Engineer: The target is a YdhG-like domain-containing protein, with this sequence: MNPSERIDQQIAALNDWRGHMMTRLRKLILEADPDITEEWKWETAVWSHQGLVCAVGAFKQTIKMNFFQGAFLEDPQKLFNAGLDAKKTRAIDFREGHTVDESALKDLIRAAVAHNSGGKRG

The starting antibody Fv is: VH: QVQLVQSGAEVKKPGSSVKVSCKASGYTFKDFYMHWVRQAPGQGLEWMGIIIIELGIAYYNQRFKGRVTITADESTSTAYMELSSLRSEDTAVYYCARRDSSVNVIAYWGQGTLVTVSS VL: DIVMTQTPLSLSVTPGQPASISCRSSQSLDSPFGPGDLHWYLQKPGQSPQLLIYKISNRASGVPDRFSGSGSGTDFTLKISRVEAEDVGVYYCMQTYLAPLTFGQGTKLEIK

Predicted complex (target, then binder):
């Protein structure tokens, strides 16, 4: 089973706001850059572009979006709200009813992509 | 309260398509998924897929991918399941179903729609 | 796909006697999304399925306390402490751990 099908299986089994949120986040990730690929790692949905970009996991009352290089990204809208003391990673914890700033989130994802690729060109 | 009312029984020939409707009432239609489940005569239950109505995005059981399309019309609070290239083994009662929000599991079912595929 | 296997496939029970139905999954249903991705439905003759037990052991609204569920991992059990005539029908376990959502083959309960 390919990674996209595994992600489908996880989302479709979440019969509540978490499945809705994961579907929205997945759409925004893929819209941010056409070259992002889906992976299934550590029993978790993962997206990559010349390295790891982000992961999204479901918990009892939380959808957690982890940015593997989040500590190195500018976050002008202060979307990161978890893992703020970590050396490399940052996270956004979503709760039911959490409003998603889609434009700001796509910009953050693009910044993560650029970190993986643009920072090596110079 | 929550009601799911399905379209009537249908008799179809092999190779044709059927589209079953499920009209919802008693709740905010777009706030919930709609599941589709079928049951062949004398057999068990088989999950076909879901639609996240607010997003218009459906997920399917791979056994039906390519033949099943699940859609919804928010203006009429109606979900649809269309199954194409019908075969005799598709003879079944087709149900729409919704979760109960307090327990977060399927609890509301339509009355079922018998689709008979006769050669 | 996660295969759900029920035993027995049919039961004939004298009213007032207990009944027990087993459901086994082809893989563990334990998950970080919480225990209880296993549910039980009753389909009475001529009716749509109705939720009986959710998340392994919780009775749905209106379900009598003579129904109980238990289990973990791959092994789950539905028990009826005293069978009554209204309990006739087909019992299904269902898992919601991974799509496709899958049901057991059903256990038909009849009164002797």
């Amino acid at each position: 089973m390919n990674p996209s099908e595994r992600i489908d299986q996880q989302i479709a089994a979440l019969n509540d706001w978490r499945g809705h949120m994961m579907t929205r986040l997945r759409k925004l990730i893929l819209e941010a850059d056409p070259d992002i690929t889906e992976e299934w790692k550590w029993e978790t949905a993962v997206w990559s572009h010349q390295g790891l970009v982000c992961a999204v996991g479901a918990f009892k009352q939380t959808i957690k979006m982890n940015f593997f290089q989040g500590a190195f990204l500018e976050d002008p809208q202060k979307l990161f709200n978890a893992g703020l003391d970590a050396k490399k990673t940052r996270a956004i914890d979503f709760r039911e009813g959490h409003t998603v700033d889609e434009s700001a989130l796509k910009d953050l994802i693009r910044a993560a992509v650029a970190h993986n690729s643009g920072g090596k060109r110079g | 309260q929550v009601q799911l009312v399905q379209s009537g029984a249908e008799v179809k020939k092999p190779g044709s398509s059927v589209k079953v409707s499920c009209k919802a009432s008693g709740y905010t239609f777009k706030d919930f998924y709609m599941h589709w489940v079928r049951q062949a005569p004398g057999q068990g239950l088989e999950w076909m897929g879901i639609i996240i109505i607010e997003l218009g995005i459906a997920y399917y059981n791979q056994r039906f991918k390519g033949r099943v399309t699940i859609t919804a019309d928010e203006s009429t609070s109606t979900a649809y399941m269309e199954l194409s290239s019908l075969r005799s083994e598709d003879t079944a009662v087709y149900y729409c179903a919704r979760r109960d929000s307090s327990v977060n599991v399927i609890a509301y079912w339509g009355q079922g729609t018998l689709v008979t595929v006769s050669s | 796909d996660i295969v759900m296997t029920q035993t027995p496939l049919s039961l004939s029970v004298t009213p007032g006697q207990p009944a027990s139905i087993s459901c086994r999954s082809s893989q563990s249903l334990d998950s970080p999304f919480g225990p209880g991705d296993l549910h039980w439905y009753l389909q009475k003759p001529g009716q749509s399925p109705q939720l009986l037990i959710y998340k392994i052991s919780n009775r749905a609204s209106g379900v009598p306390d003579r129904f109980s569920g238990s289990g973990s991992g791959t092994d789950f059990t539905l028990k009826i402490s005293r069978v009554e005539a209204e309990d006739v029908g087909v019992y299904y376990c269902m898992q919601t751990y991974l799509a496709p959502l899958t049901f057991g083959q059903g256990t038909k309960l009849e009164i002797k």

Analyst: Nothing here comes from an assay; the structures and all effects on binding are a model's predictions.

Engineer: Numbering sequentially along each chain, what does heavy E54Q/I106D with light F33Y do?

Analyst: Predicted affinity is much lower than for the starting design, our template. There, heavy E54 hydrogen-bonds to target H20, heavy I106 grazes target N15, and light F33 rests against target A58. The edited antibody has no reliable placement on the target. An aspartate at a hydrophobic position may be costly, but the three edits cannot be separated.

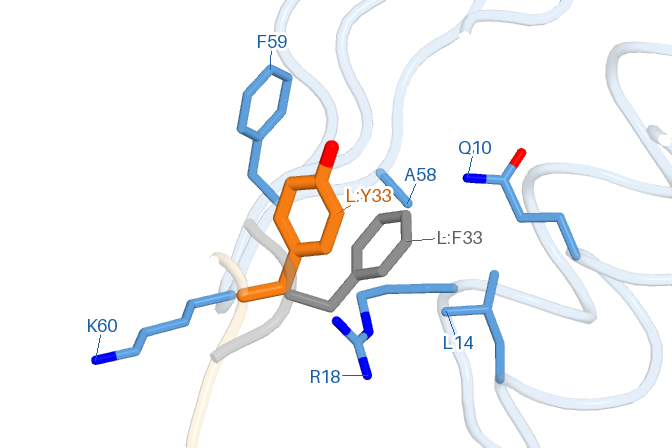
Light F33Y, with the old side chain gray, the new one orange, and target residues including A58, F59 and K60 blue. In every panel, a dashed line is a polar contact in that particular model; a bond that most other predictions lack is treated as absent in the text.

Engineer: What about heavy Y33F with light L101D?

Analyst: That design is predicted to bind far worse. In the template, heavy Y33 hydrogen-bonds to the target backbone at L14, D16 and H20, while light L101 sits against target A13. Phenylalanine lacks the hydroxyl, and aspartate would put a charge beside a methyl group. Either could matter, but the new pose is too uncertain to tell.

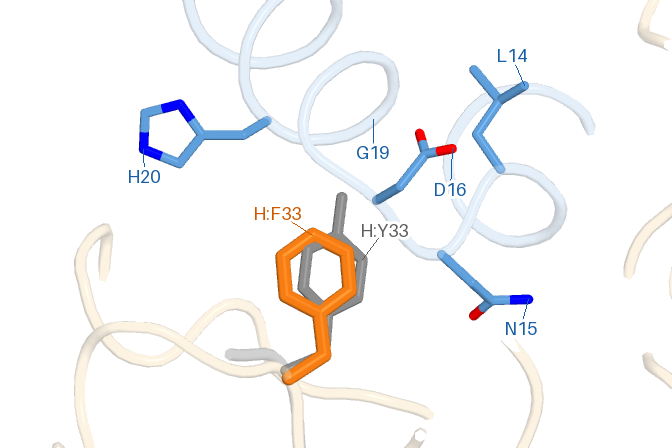
Heavy Y33F beside target L14, N15, D16, G19 and H20.

Engineer: How does heavy Y33S/H35Y/I57L with light F33V fare?

Analyst: It is a much poorer predicted binder, with no dependable pose. The edits alter heavy Y33's backbone bonding, heavy H35's hydrogen bond to target N15, heavy I57's contact with target T23 and light F33's with target A58. Removing two rings while adding a larger one elsewhere plausibly spoils the fit.

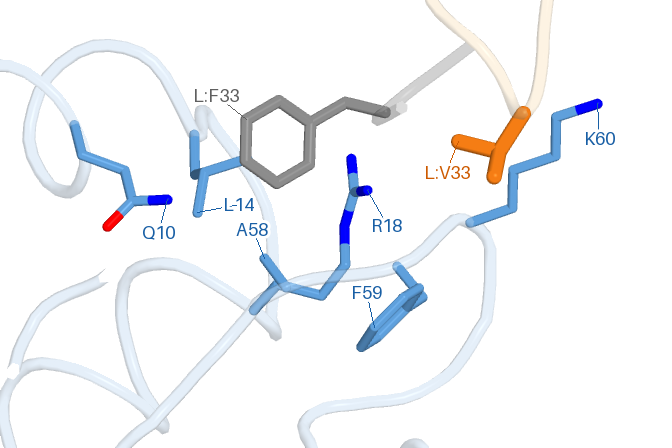
Light F33V laid onto the template's pose, near target A58, F59 and K60.

Engineer: And heavy R99L/N104Y with light G34K/L98V?

Analyst: These edits are predicted to weaken binding greatly. Heavy R99 normally hydrogen-bonds to the backbone of target N15, and heavy N104 to target D16. Light G34 skims target K60, and light L98 leans on target Q9. No new contacts can be trusted, though leucine cannot supply arginine's side-chain hydrogen bond, and tyrosine may crowd the target loop.

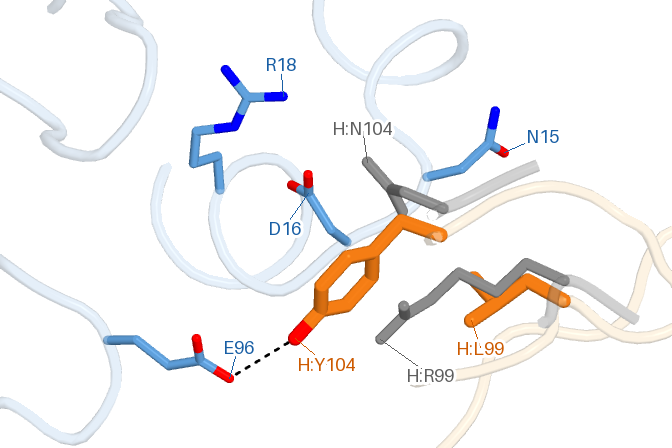
Heavy R99L/N104Y with target N15, D16, R18 and E96.

Engineer: What happens with light T96S/L98I?

Analyst: Predicted affinity is far lower. Light T96 only brushes target A13, and light L98 lies against target Q9. Losing a methyl group and moving a branch point are modest changes, yet the antibody no longer docks convincingly. The contacts do not explain so large an effect.

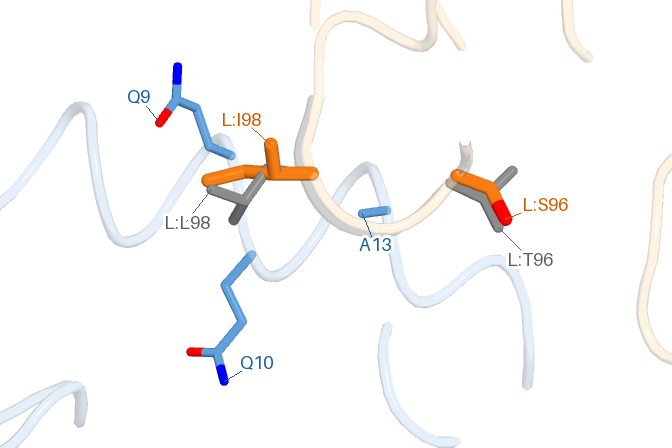
Light T96S/L98I beside target Q9, Q10 and A13.

Engineer: What comes of heavy I52H/Y59K with light T96M?

Analyst: The modelled interface deteriorates severely, leaving no credible pose. Heavy I52 covers target H20 and T23 in the template, while heavy Y59 spans target D8, I11 and A12 and hydrogen-bonds to T23. Lysine may be a poor substitute for that broad ring against a helix, although the histidine, or the longer methionine near target A13, could contribute.

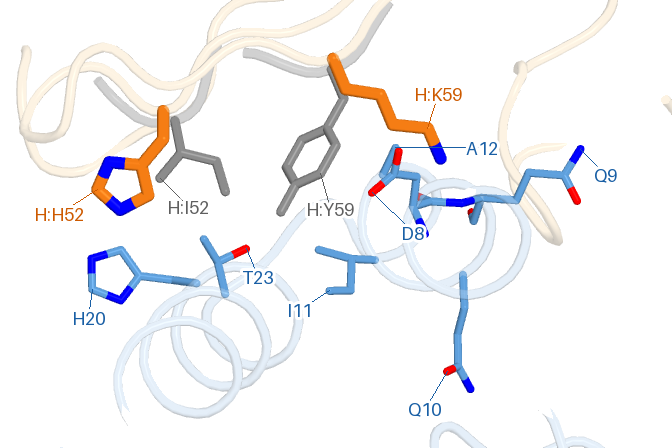
Heavy I52H/Y59K laid onto the template's pose, with target D8, I11, A12, H20 and T23.

Engineer: How about light G34D/T96W?

Analyst: It is predicted to bind much worse. Light G34 and T96 make only glancing contact with target K60 and A13, respectively, and the replacements cannot be placed reliably. Tryptophan may need too much room, or the loop may need glycine's flexibility.

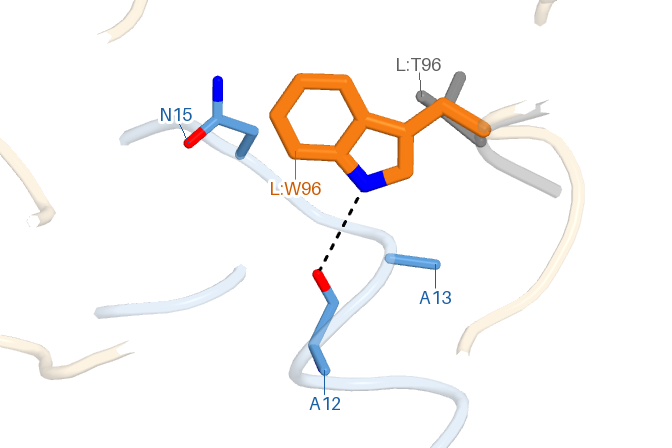
Light T96W near target A12, A13 and N15.

Engineer: What does heavy Y33Q/I52Y do?

Analyst: Predicted affinity is much higher, and this becomes the template. Where heavy I52 lay against target H20 and T23, the tyrosine contacts target I11, G19 and H20 and hydrogen-bonds to the backbone of I11 and L14. Heavy Q33 keeps only the bond to target D16's backbone. Elsewhere, heavy E54 gains a salt bridge with target R24, and heavy N104 loses its bond to target D16. A ring tipped with a hydroxyl seems better placed at heavy 52, and glutamine may make room for it, but the gain belongs to the pair.

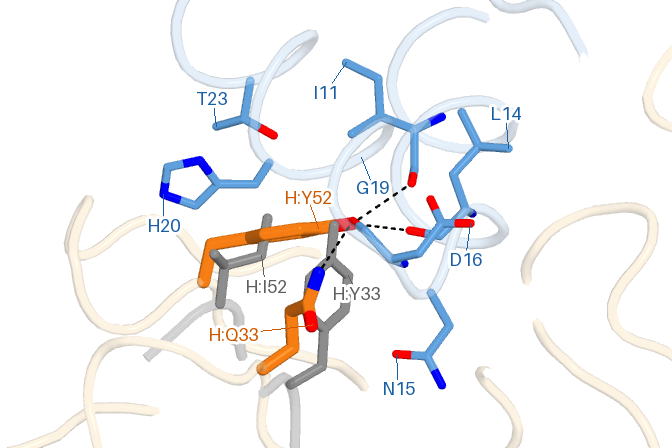
Heavy Y33Q/I52Y among target I11, L14, D16, G19 and H20.

Engineer: On that template, what about heavy R99L with light L98G/P100S?

Analyst: This is a far poorer predicted binder, and its pose is unresolved. Leucine removes the group with which heavy R99 bonds to target N15's backbone. Light L98 and, faintly, light P100 touch target Q9, and glycine and serine could loosen their loop.

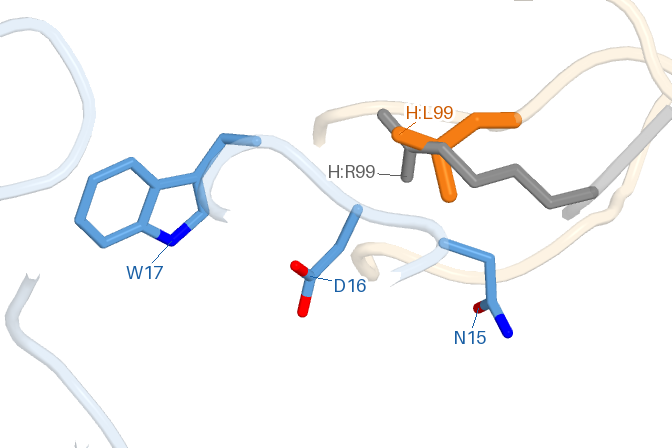
Heavy R99L beside target N15, D16 and W17.

Engineer: And heavy R99K with light L98F/P100L?

Analyst: The combination is predicted to weaken binding sharply, again without a trustworthy pose. Lysine keeps the positive charge near target N15 and D16 but lacks arginine's flat hydrogen-bonding group. That shape may matter, or the trouble may lie in the light-chain edits beside target Q9.

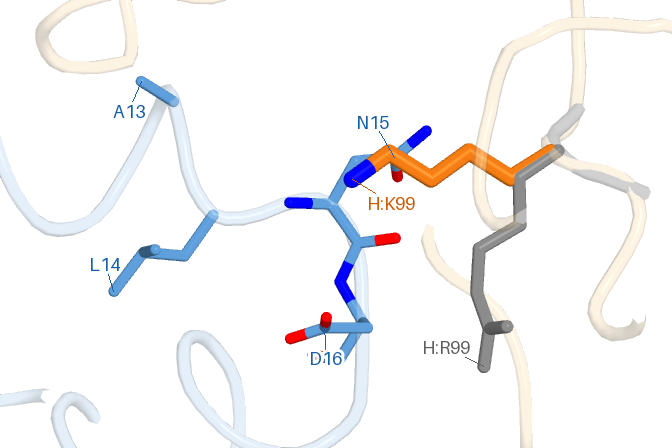
Heavy R99K laid onto the template's pose, near target A13, L14, N15 and D16.

Engineer: How does heavy E54S/I57T with light Y97K compare?

Analyst: It is a better predicted binder, so all three edits carry forward. Heavy S54 keeps the hydrogen bond to target H20 but gives up the salt bridge to R24. Heavy T57 rests on target T23, where isoleucine also reached K27, and light K97 grazes target A13 as tyrosine did. Heavy H35 and I50 now press against target N15. Heavy Y52 trades its bond to target L14's backbone for one to N15's, while heavy Q33 loses its bond to target D16. Closer seating around target N15 may explain the gain.

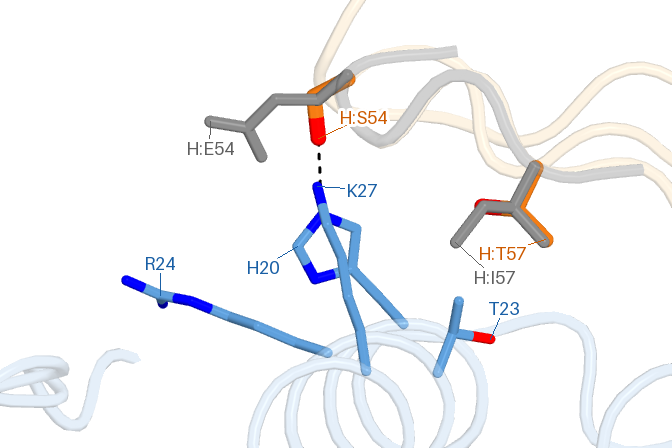
Heavy E54S/I57T with target H20, T23, R24 and K27.

Engineer: What happens with heavy D100G and light F33E/I56V/T96S?

Analyst: The modelled interface improves, making this the template. Light F33 only skims target K60 in the preceding template, whereas glutamate lies against target F59 and K60 and hydrogen-bonds to K60's backbone. An acid plausibly suits that lysine's neighbourhood. Heavy Q33 also gains contact with target N15, and heavy L55's backbone bonds to target K27. Heavy 100 and light 56 have no steady target contact before or after, though indirect effects are possible. Light S96 still brushes target A13, so that edit is tolerable in this combination.

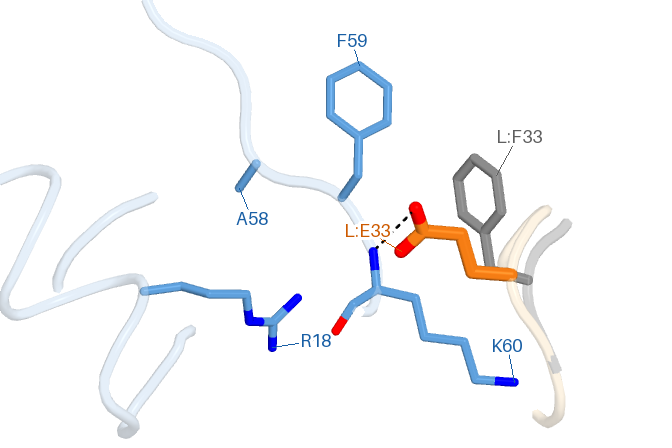
Light F33E beside target R18, A58, F59 and K60.

Engineer: What about heavy L55I/T57L/Y59R/N104E?

Analyst: Predicted affinity is much lower, and no placement is convincing. In the template, heavy L55 and T57 both touch target T23 and bond to K27, and heavy Y59 covers target D8, I11 and A12. Heavy N104 now hydrogen-bonds with target L14 and N15 and touches D16. Glutamate could repel that aspartate, while losing the threonine hydroxyl and tyrosine ring may add to the cost.

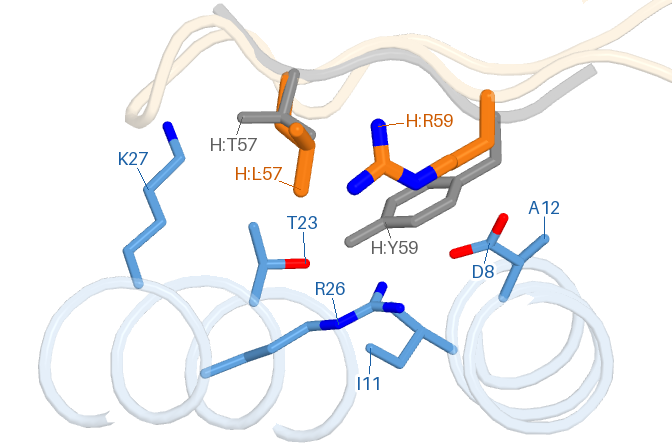
Heavy T57L/Y59R laid onto the template's pose, with target D8, I11, A12, T23 and K27.

Engineer: How does heavy Y52F with light E33T/L98W/L101W fare?

Analyst: It is predicted to bind far worse. Heavy F52 still contacts target I11, G19 and H20 but loses the bonds to the I11 and N15 backbone. Light T33 merely touches target K60, light W98 grazes target A13, and light W101 meets target N15 where leucine met A13. Heavy Q33, H35 and I50 stop packing against target N15, although heavy Q33 and N104 gain bonds to target D16. The missing hydroxyl or the bulk at light 101 may unseat the target's asparagine.

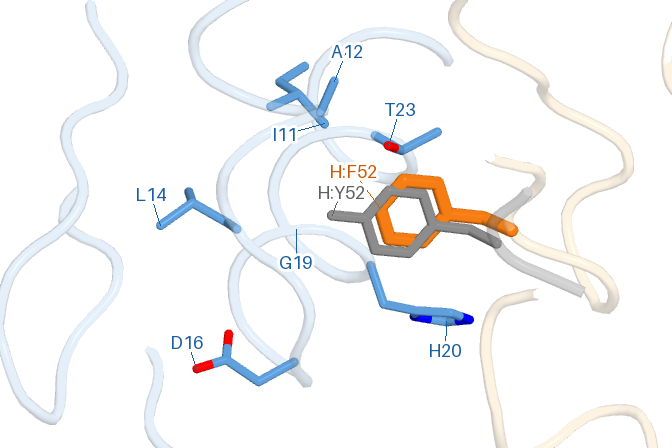
Heavy Y52F among target I11, L14, G19, H20 and T23.

Engineer: And heavy Q33Y with light P32K/E33F/L98F?

Analyst: The modelled interface deteriorates badly. Heavy Y33 reaches beyond target N15 to D16, W17 and H20, but heavy R99 and N104 lose hydrogen bonds to target N15, and light A99 loses its backbone pairing with target Q9. Light F33 retains only target F59, light F98 skims target A13, and light 32 still makes no steady contact. Broader packing apparently cannot repay the lost bonds.

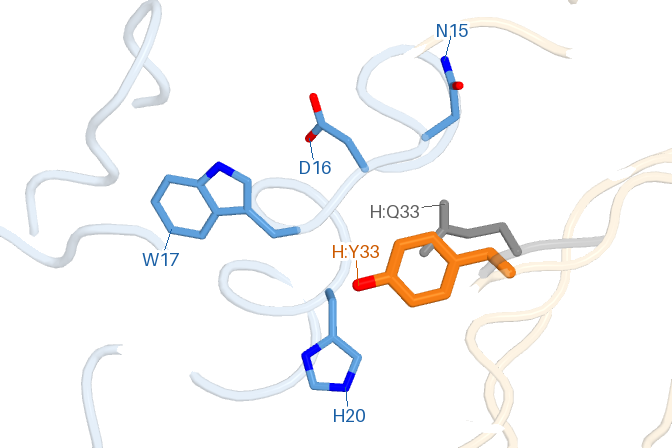
Heavy Q33Y beside target N15, D16, W17 and H20.

Engineer: What does heavy Q33Y/T57I/N104S with light E33F give?

Analyst: A much poorer predicted binder. Heavy S104 bonds to target D16 instead of L14 and N15. Heavy I57 lacks threonine's bond to target K27, and heavy L55's goes too. Light F33 keeps contact with target F59 and K60, bonding to the latter through its own backbone. Heavy Y33 spreads onto target D16 and H20, while heavy Y52 loses its bond to target N15. The two tyrosines may compete for space, though neither design pairing them isolates that effect.

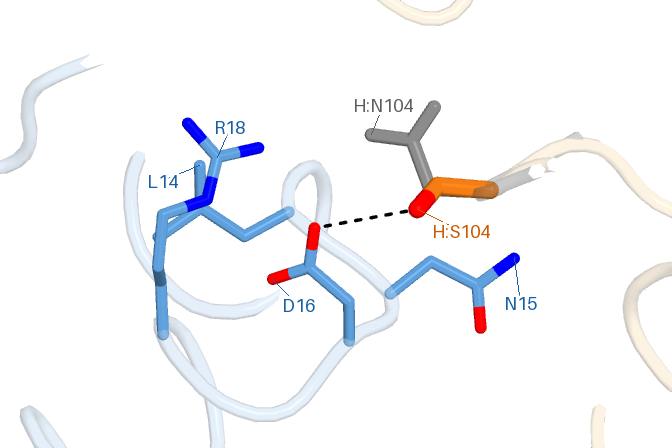
Heavy N104S with target L14, N15, D16 and R18.

Engineer: What comes of heavy Y52L/R99L?

Analyst: Predicted affinity is far lower, with no reliable pose. Heavy Y52 and R99 both hydrogen-bond to target N15's backbone, and the tyrosine also bonds to target I11's. Leucine side chains can do neither, which probably leaves those backbone groups without partners.

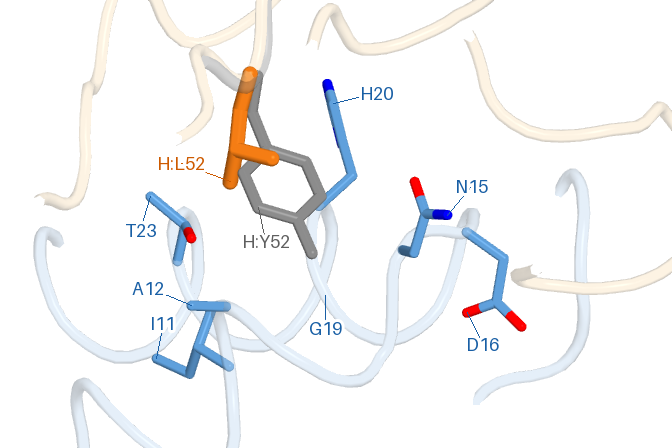
Heavy Y52L laid onto the template's pose, near target I11, N15, G19 and H20.

Engineer: Which design is best overall?

Analyst: The one carrying heavy Y33Q/I52Y/E54S/I57T/D100G and light F33E/I56V/T96S/Y97K. It is predicted to bind far better than the start, with a confidently modelled interface. Its sequence is: VH: QVQLVQSGAEVKKPGSSVKVSCKASGYTFKDFQMHWVRQAPGQGLEWMGIIYISLGTAYYNQRFKGRVTITADESTSTAYMELSSLRSEDTAVYYCARRGSSVNVIAYWGQGTLVTVSS VL: DIVMTQTPLSLSVTPGQPASISCRSSQSLDSPEGPGDLHWYLQKPGQSPQLLIYKVSNRASGVPDRFSGSGSGTDFTLKISRVEAEDVGVYYCMQSKLAPLTFGQGTKLEIK

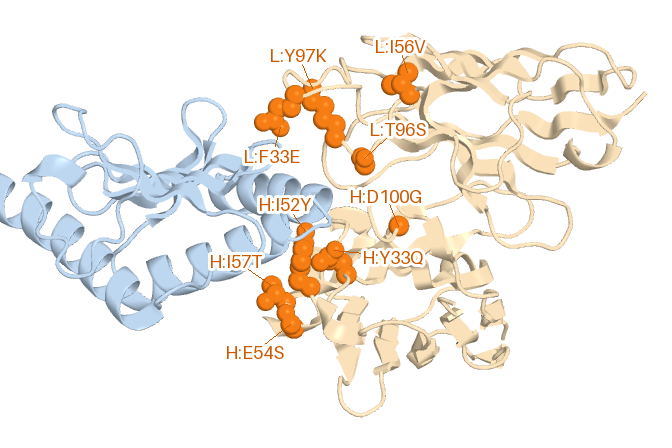
The whole final complex, with the target pale blue, the binder pale orange and side chains that differ from the start as orange spheres.

Engineer: So what does this target want from a binder?

Analyst: The predictions favor surrounding target N15 with heavy Q33, H35, I50, R99 and N104, combining close packing with hydrogen bonds. They favor tyrosines at heavy 52 and 59, whose rings cover the flanking helices while their hydroxyls can bond to the target's backbone and T23. Small hydroxyl side chains at heavy 54 and 57, with leucine at heavy 55, suit target H20, T23 and K27. Light A99 and L101 offer nonpolar contact to target Q9, A12 and A13, and glutamate at light 33 suits the edge at target K60.

They disfavor designs that replace heavy R99, Y59 or N104 or light L98, strip the hydroxyl from heavy Y52, pair it with tyrosine at heavy 33, or put charge or bulk at light 101. Every edit comes with others, so these preferences are inferred, but the predictions consistently favor keeping the hydrogen bonds around target N15 over adding bulk beside it.